Student: The target is a phosphopantetheine-binding protein from Actinomycetes, possibly just one domain of it, and the binder is a nanobody.

Target sequence: MDGLPLTSSGKLDRNALPAPEQSTTATGRGPRDHTEEVLCRLFAELLGVDEVGIDVDFFEHGGHSLLATRLIGRIRKELKVDVKVTMVFRSPTVAQLAAQIEKLSTSSRPQLRPMNV

Starting design: QVQLVESGGGLVQAGGSLRLSCTASGRTFDILSMAWFRQAPGKEREFLATVLWDSGRTYYMDSVKGRFTISRDKGKNTVYLQMDSLKPEDTAVYYCTALEPDSDGELYWGQGTQVTVSS

Modelled complex:
């Protein structure tokens, strides 16, 4: 039940809103949907920077195989999709990776590992 | 299975150079990338550099960029680490790693080779 503060029209709690445009514009374009928002946060955490844009290449900013392994573990937990490490190498920006994750998310709604029975 | 064998470690004075090599042996397999890590006593393993196997693109940590050069020889399934301008803080066990496509992110690791840089 960890969501945003209660949505209320007319009652604006600024301390609960996303931070406004801060000083550090790391790389341009910001996230465009929930998947990109999660990935930008994970990139930033794993790379040890404050903020990343969606065109930031994971490997150009200190990413590597072991961090990629941790990234896919975090993605599986937070986004509930079964990504493989090769996907990070093939799609190393947030924008590219989000597009690949979208393809996986539209394949099925898993429940007790649905299979052709 | 893939086995990784490092070589080229040793003792060198500060400012000197060493070249490490690591050969992947075993049955025919695809390599997605190979990389070098190091671990100094009492510290966690630290990533240094990686090379993507098909394209040859390389990535480096800032701490070694300009001093270390990773390269590969696809015909020999071998990755190299040329280490120049060595400093005492580069003293560590150096590990080679390999990653196959379609793995769950499991890395193959070599046994490591010791590099010691005296001041």
């Amino acid at each position: 039940m960890d969501g945003l503060p209660l949505t209320s029209s007319g009652k604006l709690d600024r301390n609960a809103l996303p931070a406004p445009e801060q000083s550090t514009t790391a790389t341009g374009r910001g996230p465009r949907d929930h998947t990109e928002e999660v990935l930008c946060r994970l990139f930033a955490e794993l790379l040890g920077v404050d903020e990343v844009g969606i065109d930031v290449d994971f490997f150009e900013h200190g990413g590597h195989s072991l961090l990629a392994t941790r990234l896919i573990g975090r993605i599986r937990k937070e986004l509930k999709v079964d990504v493989k490490v090769t996907m990070v190498f093939r799609s190393p920006t947030v924008a590219q990776l989000a597009a690949q994750i979208e393809k996986l998310s539209t394949s099925s709604r898993p429940q007790l590992r649905p299979m052709n029975v | 299975q893939v086995q990784l064998v490092e070589s080229g470690g040793g003792l060198v004075q500060a400012g000197g150079s060493l070249r490490l090599s690591c050969t992947a042996s075993g049955r025919t397999f695809d390599i997605l990338s190979m990389a070098w890590f190091r671990q100094a006593p009492g510290k966690e393993r630290e990533f240094l550099a990686t090379v993507l196997w098909d394209s040859g693109r390389t990535y480096y940590m800032d701490s070694v960029k300009g001093r270390f050069t990773i390269s590969r020889d696809k015909g020999k399934n071998t990755v190299y680490l040329q280490m120049d301008s060595l400093k005492p803080e580069d003293t560590a066990v150096y590990y080679c790693t390999a990653l196959e496509p379609d793995s769950d992110g499991e890395l193959y690791w070599g046994q490591g080779t010791q590099v010691t840089v005296s001041s």

How does the nanobody sit?

Tutor: Every structure and binding verdict here is a prediction from modeling, with nothing measured. Numbering runs sequentially along each chain, without an antibody scheme.

The binder's L32 and S33 in CDR1, L52 in CDR2 and L99 in CDR3 gather around target F89, in a helix. From CDR2, Y59 lies against target F59 and E60, and R57 forms a salt bridge with that glutamate. In CDR3, D104 pairs with target R76 and K84, the G105 backbone hydrogen-bonds to target T69, and L107 touches target S65. Framework residues F37 and F47 meet target L66 and H64, respectively.

Student: Take binder Y59→Q. The tyrosine rests on target F59 and E60. What does glutamine do?

Tutor: It is predicted to destabilize the complex, and the mutant has no reliable pose. Glutamine can hydrogen-bond, but it probably cannot replace a broad ring against the target's phenylalanine.

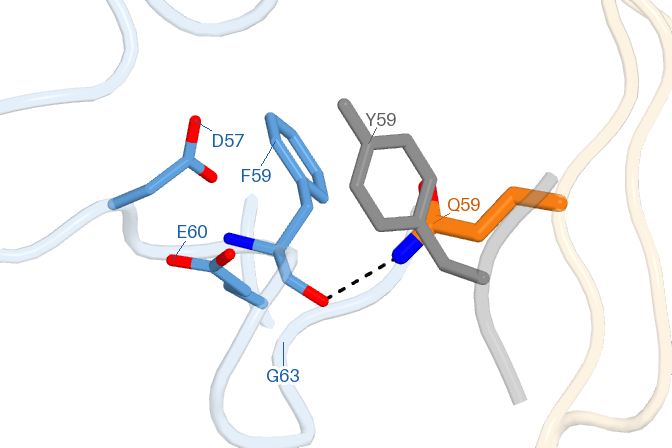
Y59→Q near target D57, F59, E60 and G63, with the old side chain gray, the new one orange and target residues blue. Only one of the repeated predictions is pictured each time, with dashes for its possible hydrogen bonds; the text counts only contacts that most of the models share.

Student: What about S33→I, where the serine touches target F89?

Tutor: This is a poorer predicted binder, again without a trustworthy placement. A greasy residue might seem suited to F89, but branched isoleucine may be too bulky here.

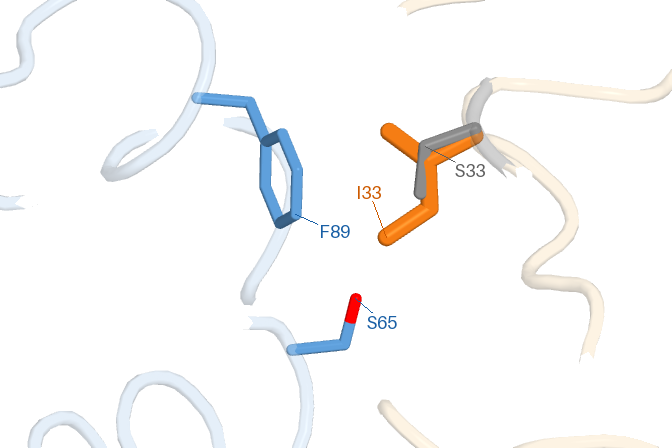
S33→I overlaid on the starting pose, beside target S65 and F89.

Student: L52 also touches target F89. How does L52→F fare?

Tutor: The swap is predicted to stabilize the complex, so this mutant becomes the current lead. F52 reaches both target F59 and F89, and a ring spanning two aromatic residues plausibly outweighs the loss of framework F37's contact with target L66.

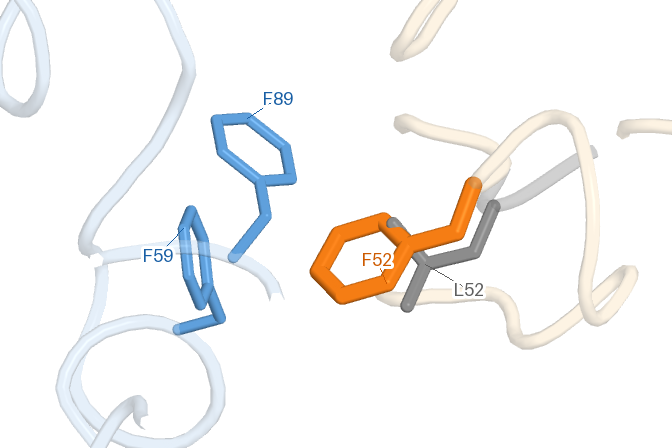
L52→F with target F59 and F89.

Student: In this lead, S33 hydrogen-bonds to target S65 as well as touching F89. What does S33→I do now?

Tutor: It gives a far poorer predicted binder, with no dependable pose. Isoleucine's side chain cannot make that hydrogen bond, which likely adds to any crowding.

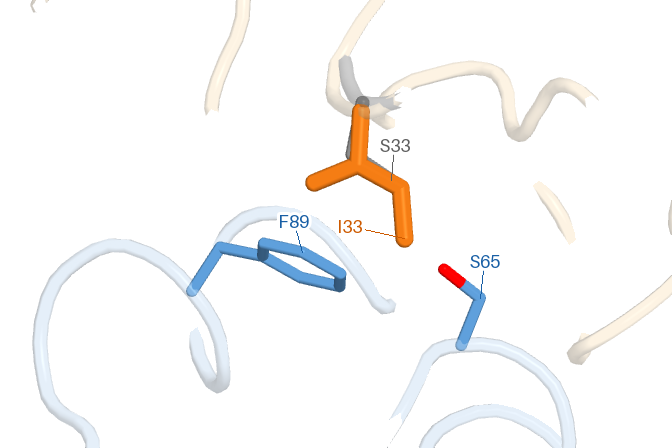
S33→I overlaid on the lead's pose, near target S65 and F89.

Student: L32 covers target V85, T86 and F89. Suppose we take L32→G.

Tutor: The complex is predicted to be destabilized, and the binder's position becomes uncertain. Glycine removes the side chain covering that patch and may also loosen CDR1.

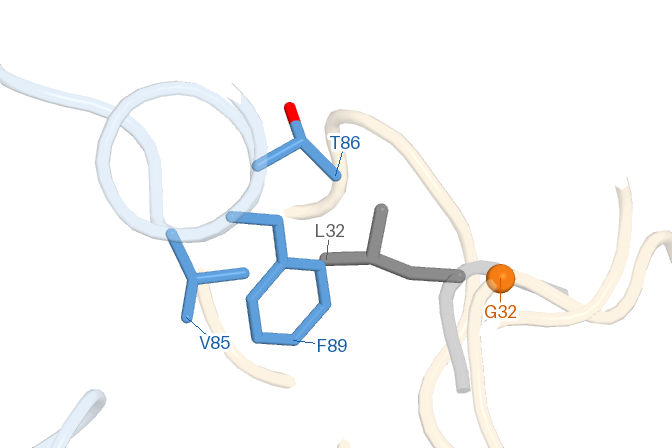
L32→G with target V85, T86 and F89.

Student: And L107→F, where the leucine lies against target S65 and L66?

Tutor: Predicted binding is essentially unchanged, so the lead keeps leucine. The ring meets the same two residues, suggesting that either hydrophobic side chain serves in this setting.

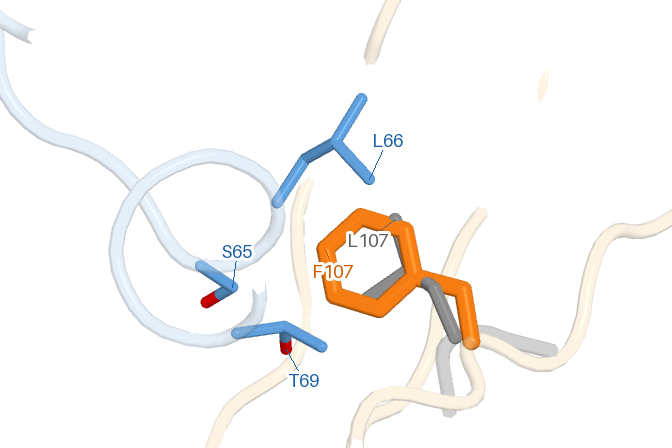
L107→F alongside target S65, L66 and T69.

Student: D104 makes salt bridges with target R76 and K84. What happens with D104→L?

Tutor: It is about as good a predicted binder, and the lead stands. Both bridges go, as does a hydrogen bond between binder P101's backbone and target T86, while leucine settles against R76. The bridges may be worth little because water competes for them, or the new packing may compensate.

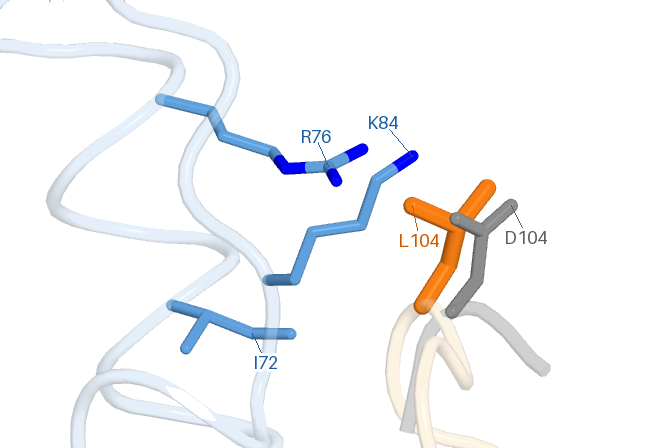
D104→L among target I72, R76 and K84.

Student: Consider L99→A with P101→L. L99 contacts target S65, V85 and F89, and P101 has that backbone bond to T86.

Tutor: Together they are predicted to destabilize the complex greatly, and no credible pose emerges. Alanine could leave a hole in the hydrophobic center, and losing proline could reshape CDR3. Their effects cannot be separated.

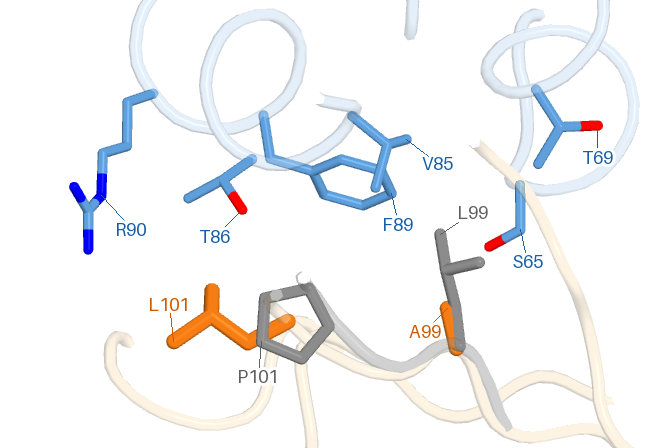
L99→A and P101→L overlaid on the lead's pose, with target S65, T69, V85, T86, F89 and R90.

Student: How about E100→I with G105→S? E100 only grazes target V85, and G105 brushes T69, I72 and V85.

Tutor: The pair makes a poorer predicted binder. I100 finds no lasting contact, and S105 just skims target T69. Binder R57 loses its salt bridge to target E60, and P101 its bond to T86. A change in CDR3's shape might spread that far, but neither swap can be singled out.

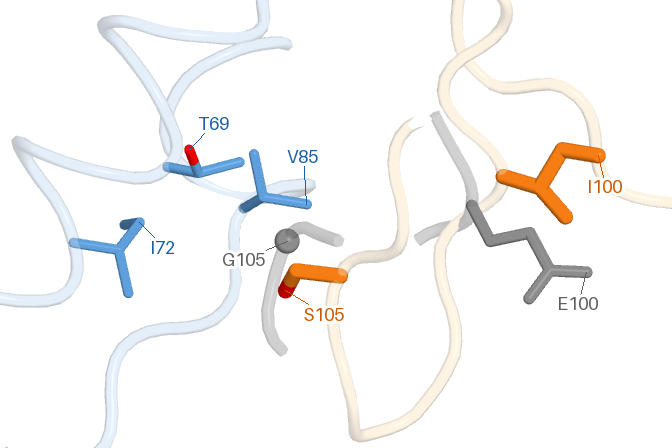
E100→I and G105→S near target T69, I72 and V85.

Student: What does S33→D do to the serine's hydrogen bond with target S65 and its contact with F89?

Tutor: This mutant is a better predicted binder and becomes the current lead, carrying F52 and D33. Aspartate keeps both interactions, so the contacts alone don't explain the gain. Its carboxylate may accept a stronger hydrogen bond from the target's serine.

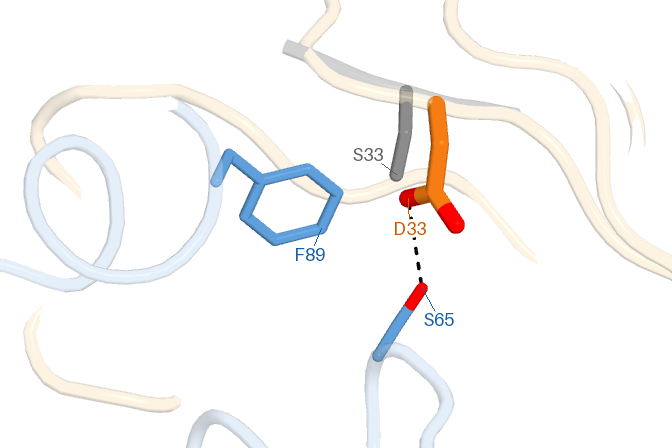
S33→D beside target S65 and F89.

Student: Now take F52→L with Y59→N. F52 spans target F59 and F89, while binder Y59 rests on target F59 and E60.

Tutor: These swaps are predicted to destabilize the complex. L52 still reaches both phenylalanines, and N59 hydrogen-bonds to the backbone of target F59. Binder F37 regains target L66 and binder R57 gains a bridge to target D57, while P101 loses its bond to T86. The new contacts apparently do not make up for two missing rings.

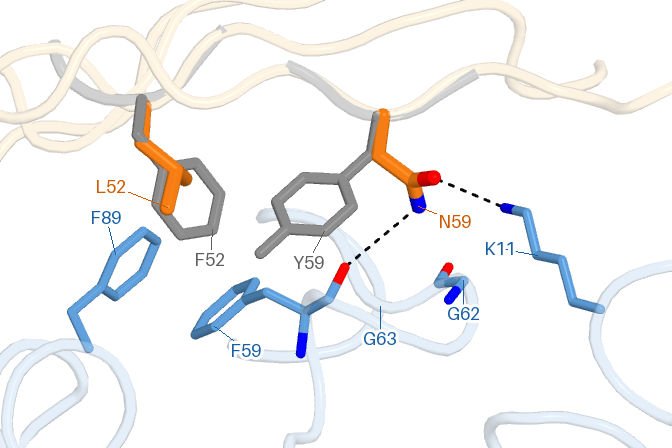
F52→L and Y59→N with target K11, F59, G62, G63 and F89.

Student: What about L32→M, given leucine's hold on target V85, T86 and F89?

Tutor: Predicted stability hardly moves, and the lead retains L32. Methionine keeps target T86 and F89 but lets go of V85, and P101's backbone bond disappears. A flexible hydrophobic chain seems an adequate substitute.

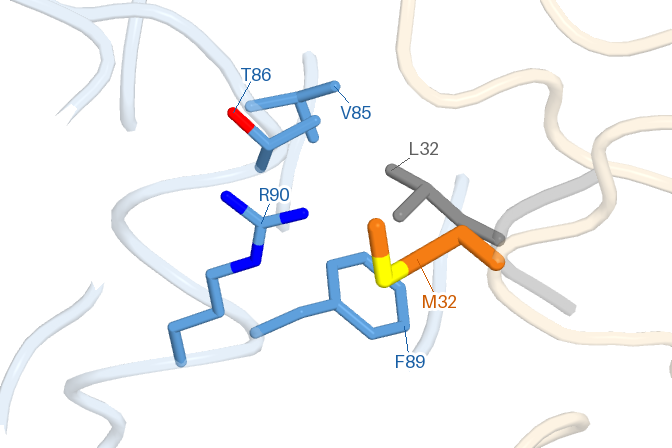
L32→M next to target V85, T86, F89 and R90.

Student: Suppose S55→T comes with L107→F. S55, in CDR2, has no consistent target contact, and L107 touches target S65 and L66.

Tutor: The combination is predicted to stabilize the complex, and both swaps join F52 and D33 in the current lead. T55 makes no steady contact either, F107 keeps leucine's partners, and P101's bond to T86 is lost. The contacts leave the gain unexplained. L107→F alone is neutral in the earlier lead, but that does not establish that threonine is responsible here.

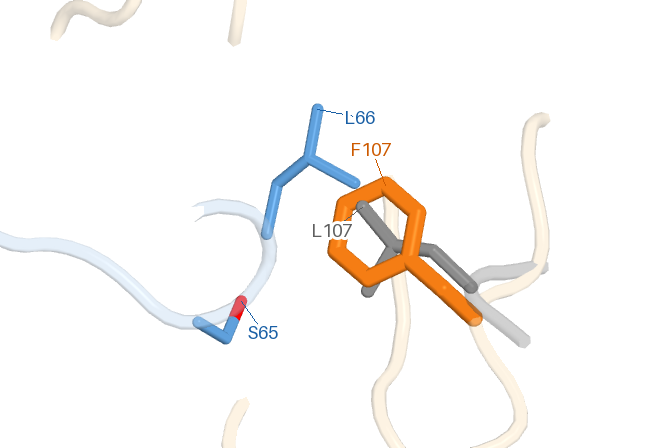
L107→F with target S65 and L66.

Student: How does L32→F with L99→G fare? L32 covers target V85, T86 and F89, and L99 touches S65, T69, V85 and F89.

Tutor: It is a much poorer predicted binder. The nanobody shifts, F32 keeps only target F89, and G99 has no stable contact. Emptying the central position is a likely cause, though the larger ring at 32 may also fit badly.

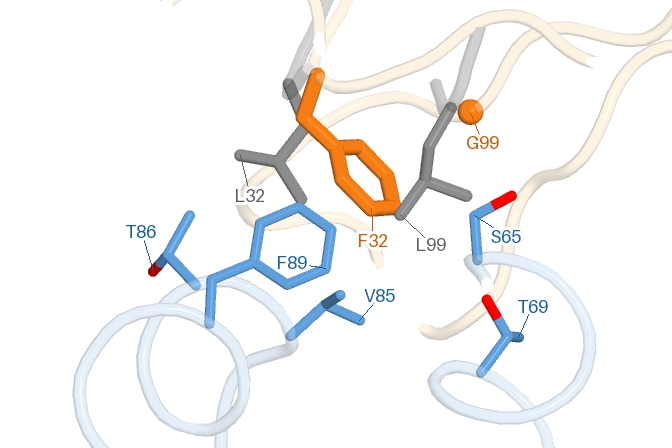
L32→F and L99→G among target S65, T69, V85, T86 and F89.

Student: And D33→L with G105→D? D33 bonds to target S65 and touches F89, while G105 barely reaches target T69.

Tutor: A large destabilization is predicted, with no convincing pose. Leucine gives up the hydrogen bond, echoing isoleucine at 33. Aspartate at 105 could also crowd the target or strain the loop, so the blame is uncertain.

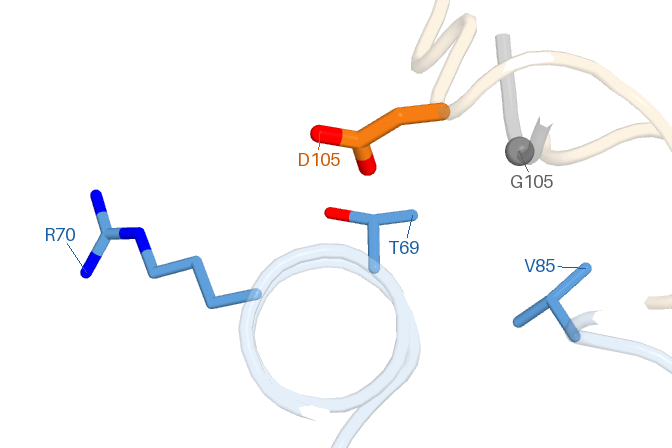
G105→D overlaid on the lead's pose, near target T69, R70 and V85.

Student: Take D33→A with F52→Y. Both old residues touch target F89, with D33 also bonding to S65 and F52 reaching target F59.

Tutor: Predicted binding is far poorer. In a shifted pose, A33 merely brushes target S65 and Y52 keeps only F89. Binder Y59 leaves target F59 and E60 for H64, which binder F37 loses. New hydrogen bonds join binder T50 to target S65 and the backbones of binder P101 and target T86, yet evidently cannot compensate. The missing carboxylate, the added hydroxyl or both could be responsible.

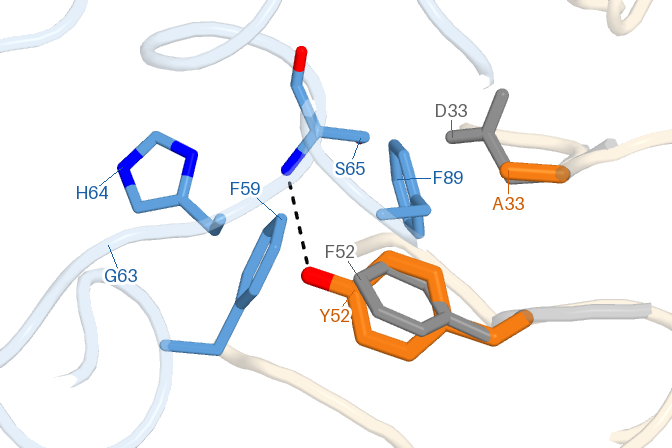
D33→A and F52→Y with target F59, G63, H64, S65 and F89.

Student: What does F52→L do alone, replacing the ring between target F59 and F89?

Tutor: It is predicted to destabilize the complex sharply. Leucine holds target F89 but loses F59. With no other swap involved, this supports the value of phenylalanine at 52.

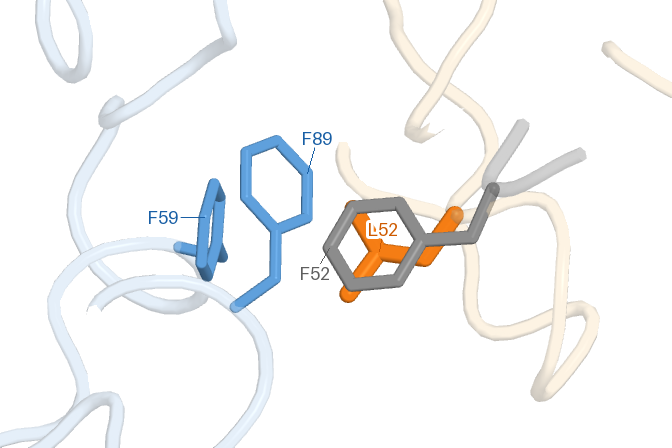
F52→L beside target F59 and F89.

Student: How about F52→M with F107→L? F52 contacts target F59 and F89, and F107 lies on target S65 and L66.

Tutor: The result is a far poorer predicted binder. M52 reaches both phenylalanines, but L107 has no persistent contact, while binder D104 regains its bridge to target K84. Reaching the same partners may not equal the fit of a flat ring, although the change at 107 could contribute too.

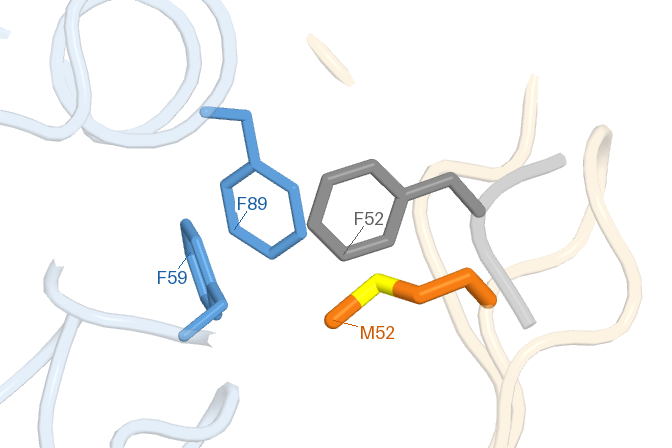
F52→M with target F59 and F89.

Student: What about L32→F with L99→I? The leucines share target V85 and F89, with L32 also on T86 and L99 on S65 and T69.

Tutor: These are predicted to destabilize the complex severely, leaving the pose unresolved. Both replacements are hydrophobic, so shape is the likelier problem: isoleucine branches nearer the backbone, and phenylalanine is bulkier. Neither appears alone, so either could be at fault.

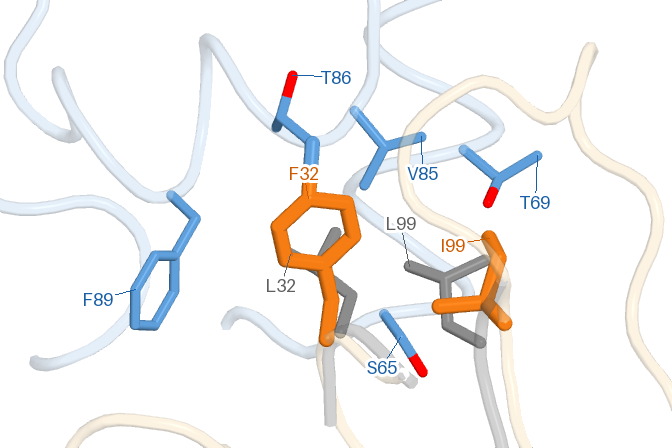
L32→F and L99→I near target S65, T69, V85, T86 and F89.

Student: Which design comes out best overall?

Tutor: The current lead, with S33→D, L52→F, S55→T and L107→F. It is a far better predicted binder than the start, and its interface is modeled with confidence.

Final design: QVQLVESGGGLVQAGGSLRLSCTASGRTFDILDMAWFRQAPGKEREFLATVFWDTGRTYYMDSVKGRFTISRDKGKNTVYLQMDSLKPEDTAVYYCTALEPDSDGEFYWGQGTQVTVSS

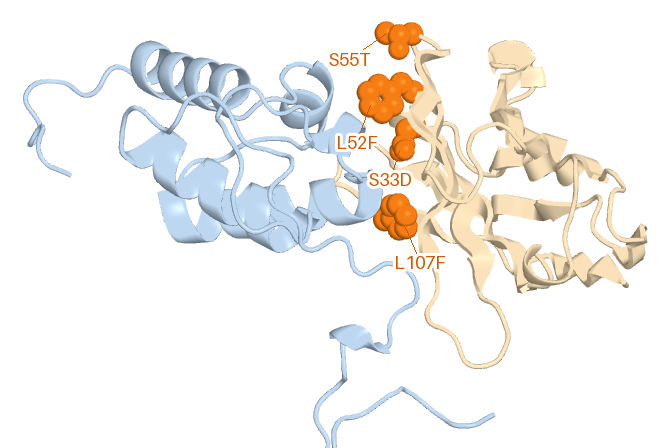
The whole final complex, with the target pale blue, the binder pale orange and side chains that differ from the start as orange spheres.

Student: So what does this target want from a binder?

Tutor: The predictions favor close hydrophobic packing around target F89 and its neighbors F59 and V85. On the binder, that means phenylalanine at 52, leucine or methionine at 32, and leucine at 99, although 99 only ever changes alongside another position. They also favor tyrosine at 59 against target F59 and E60, and a small hydrogen-bonding residue at 33 facing target S65, with aspartate ahead of serine.

Around that center, the best design has F107 on target S65 and L66, F37 and F47 on target H64, and R57 paired with target E60. T55 is favored together with F107, for unclear reasons. The charge at 104 and P101's backbone bond appear dispensable.

The predictions argue against bulky hydrophobic residues at 33, glycine at 32 and giving up the ring at 52 or 59. Less firmly, since the evidence comes from paired swaps, they disfavor phenylalanine at 32, tyrosine at 52, and replacing L99 or G105.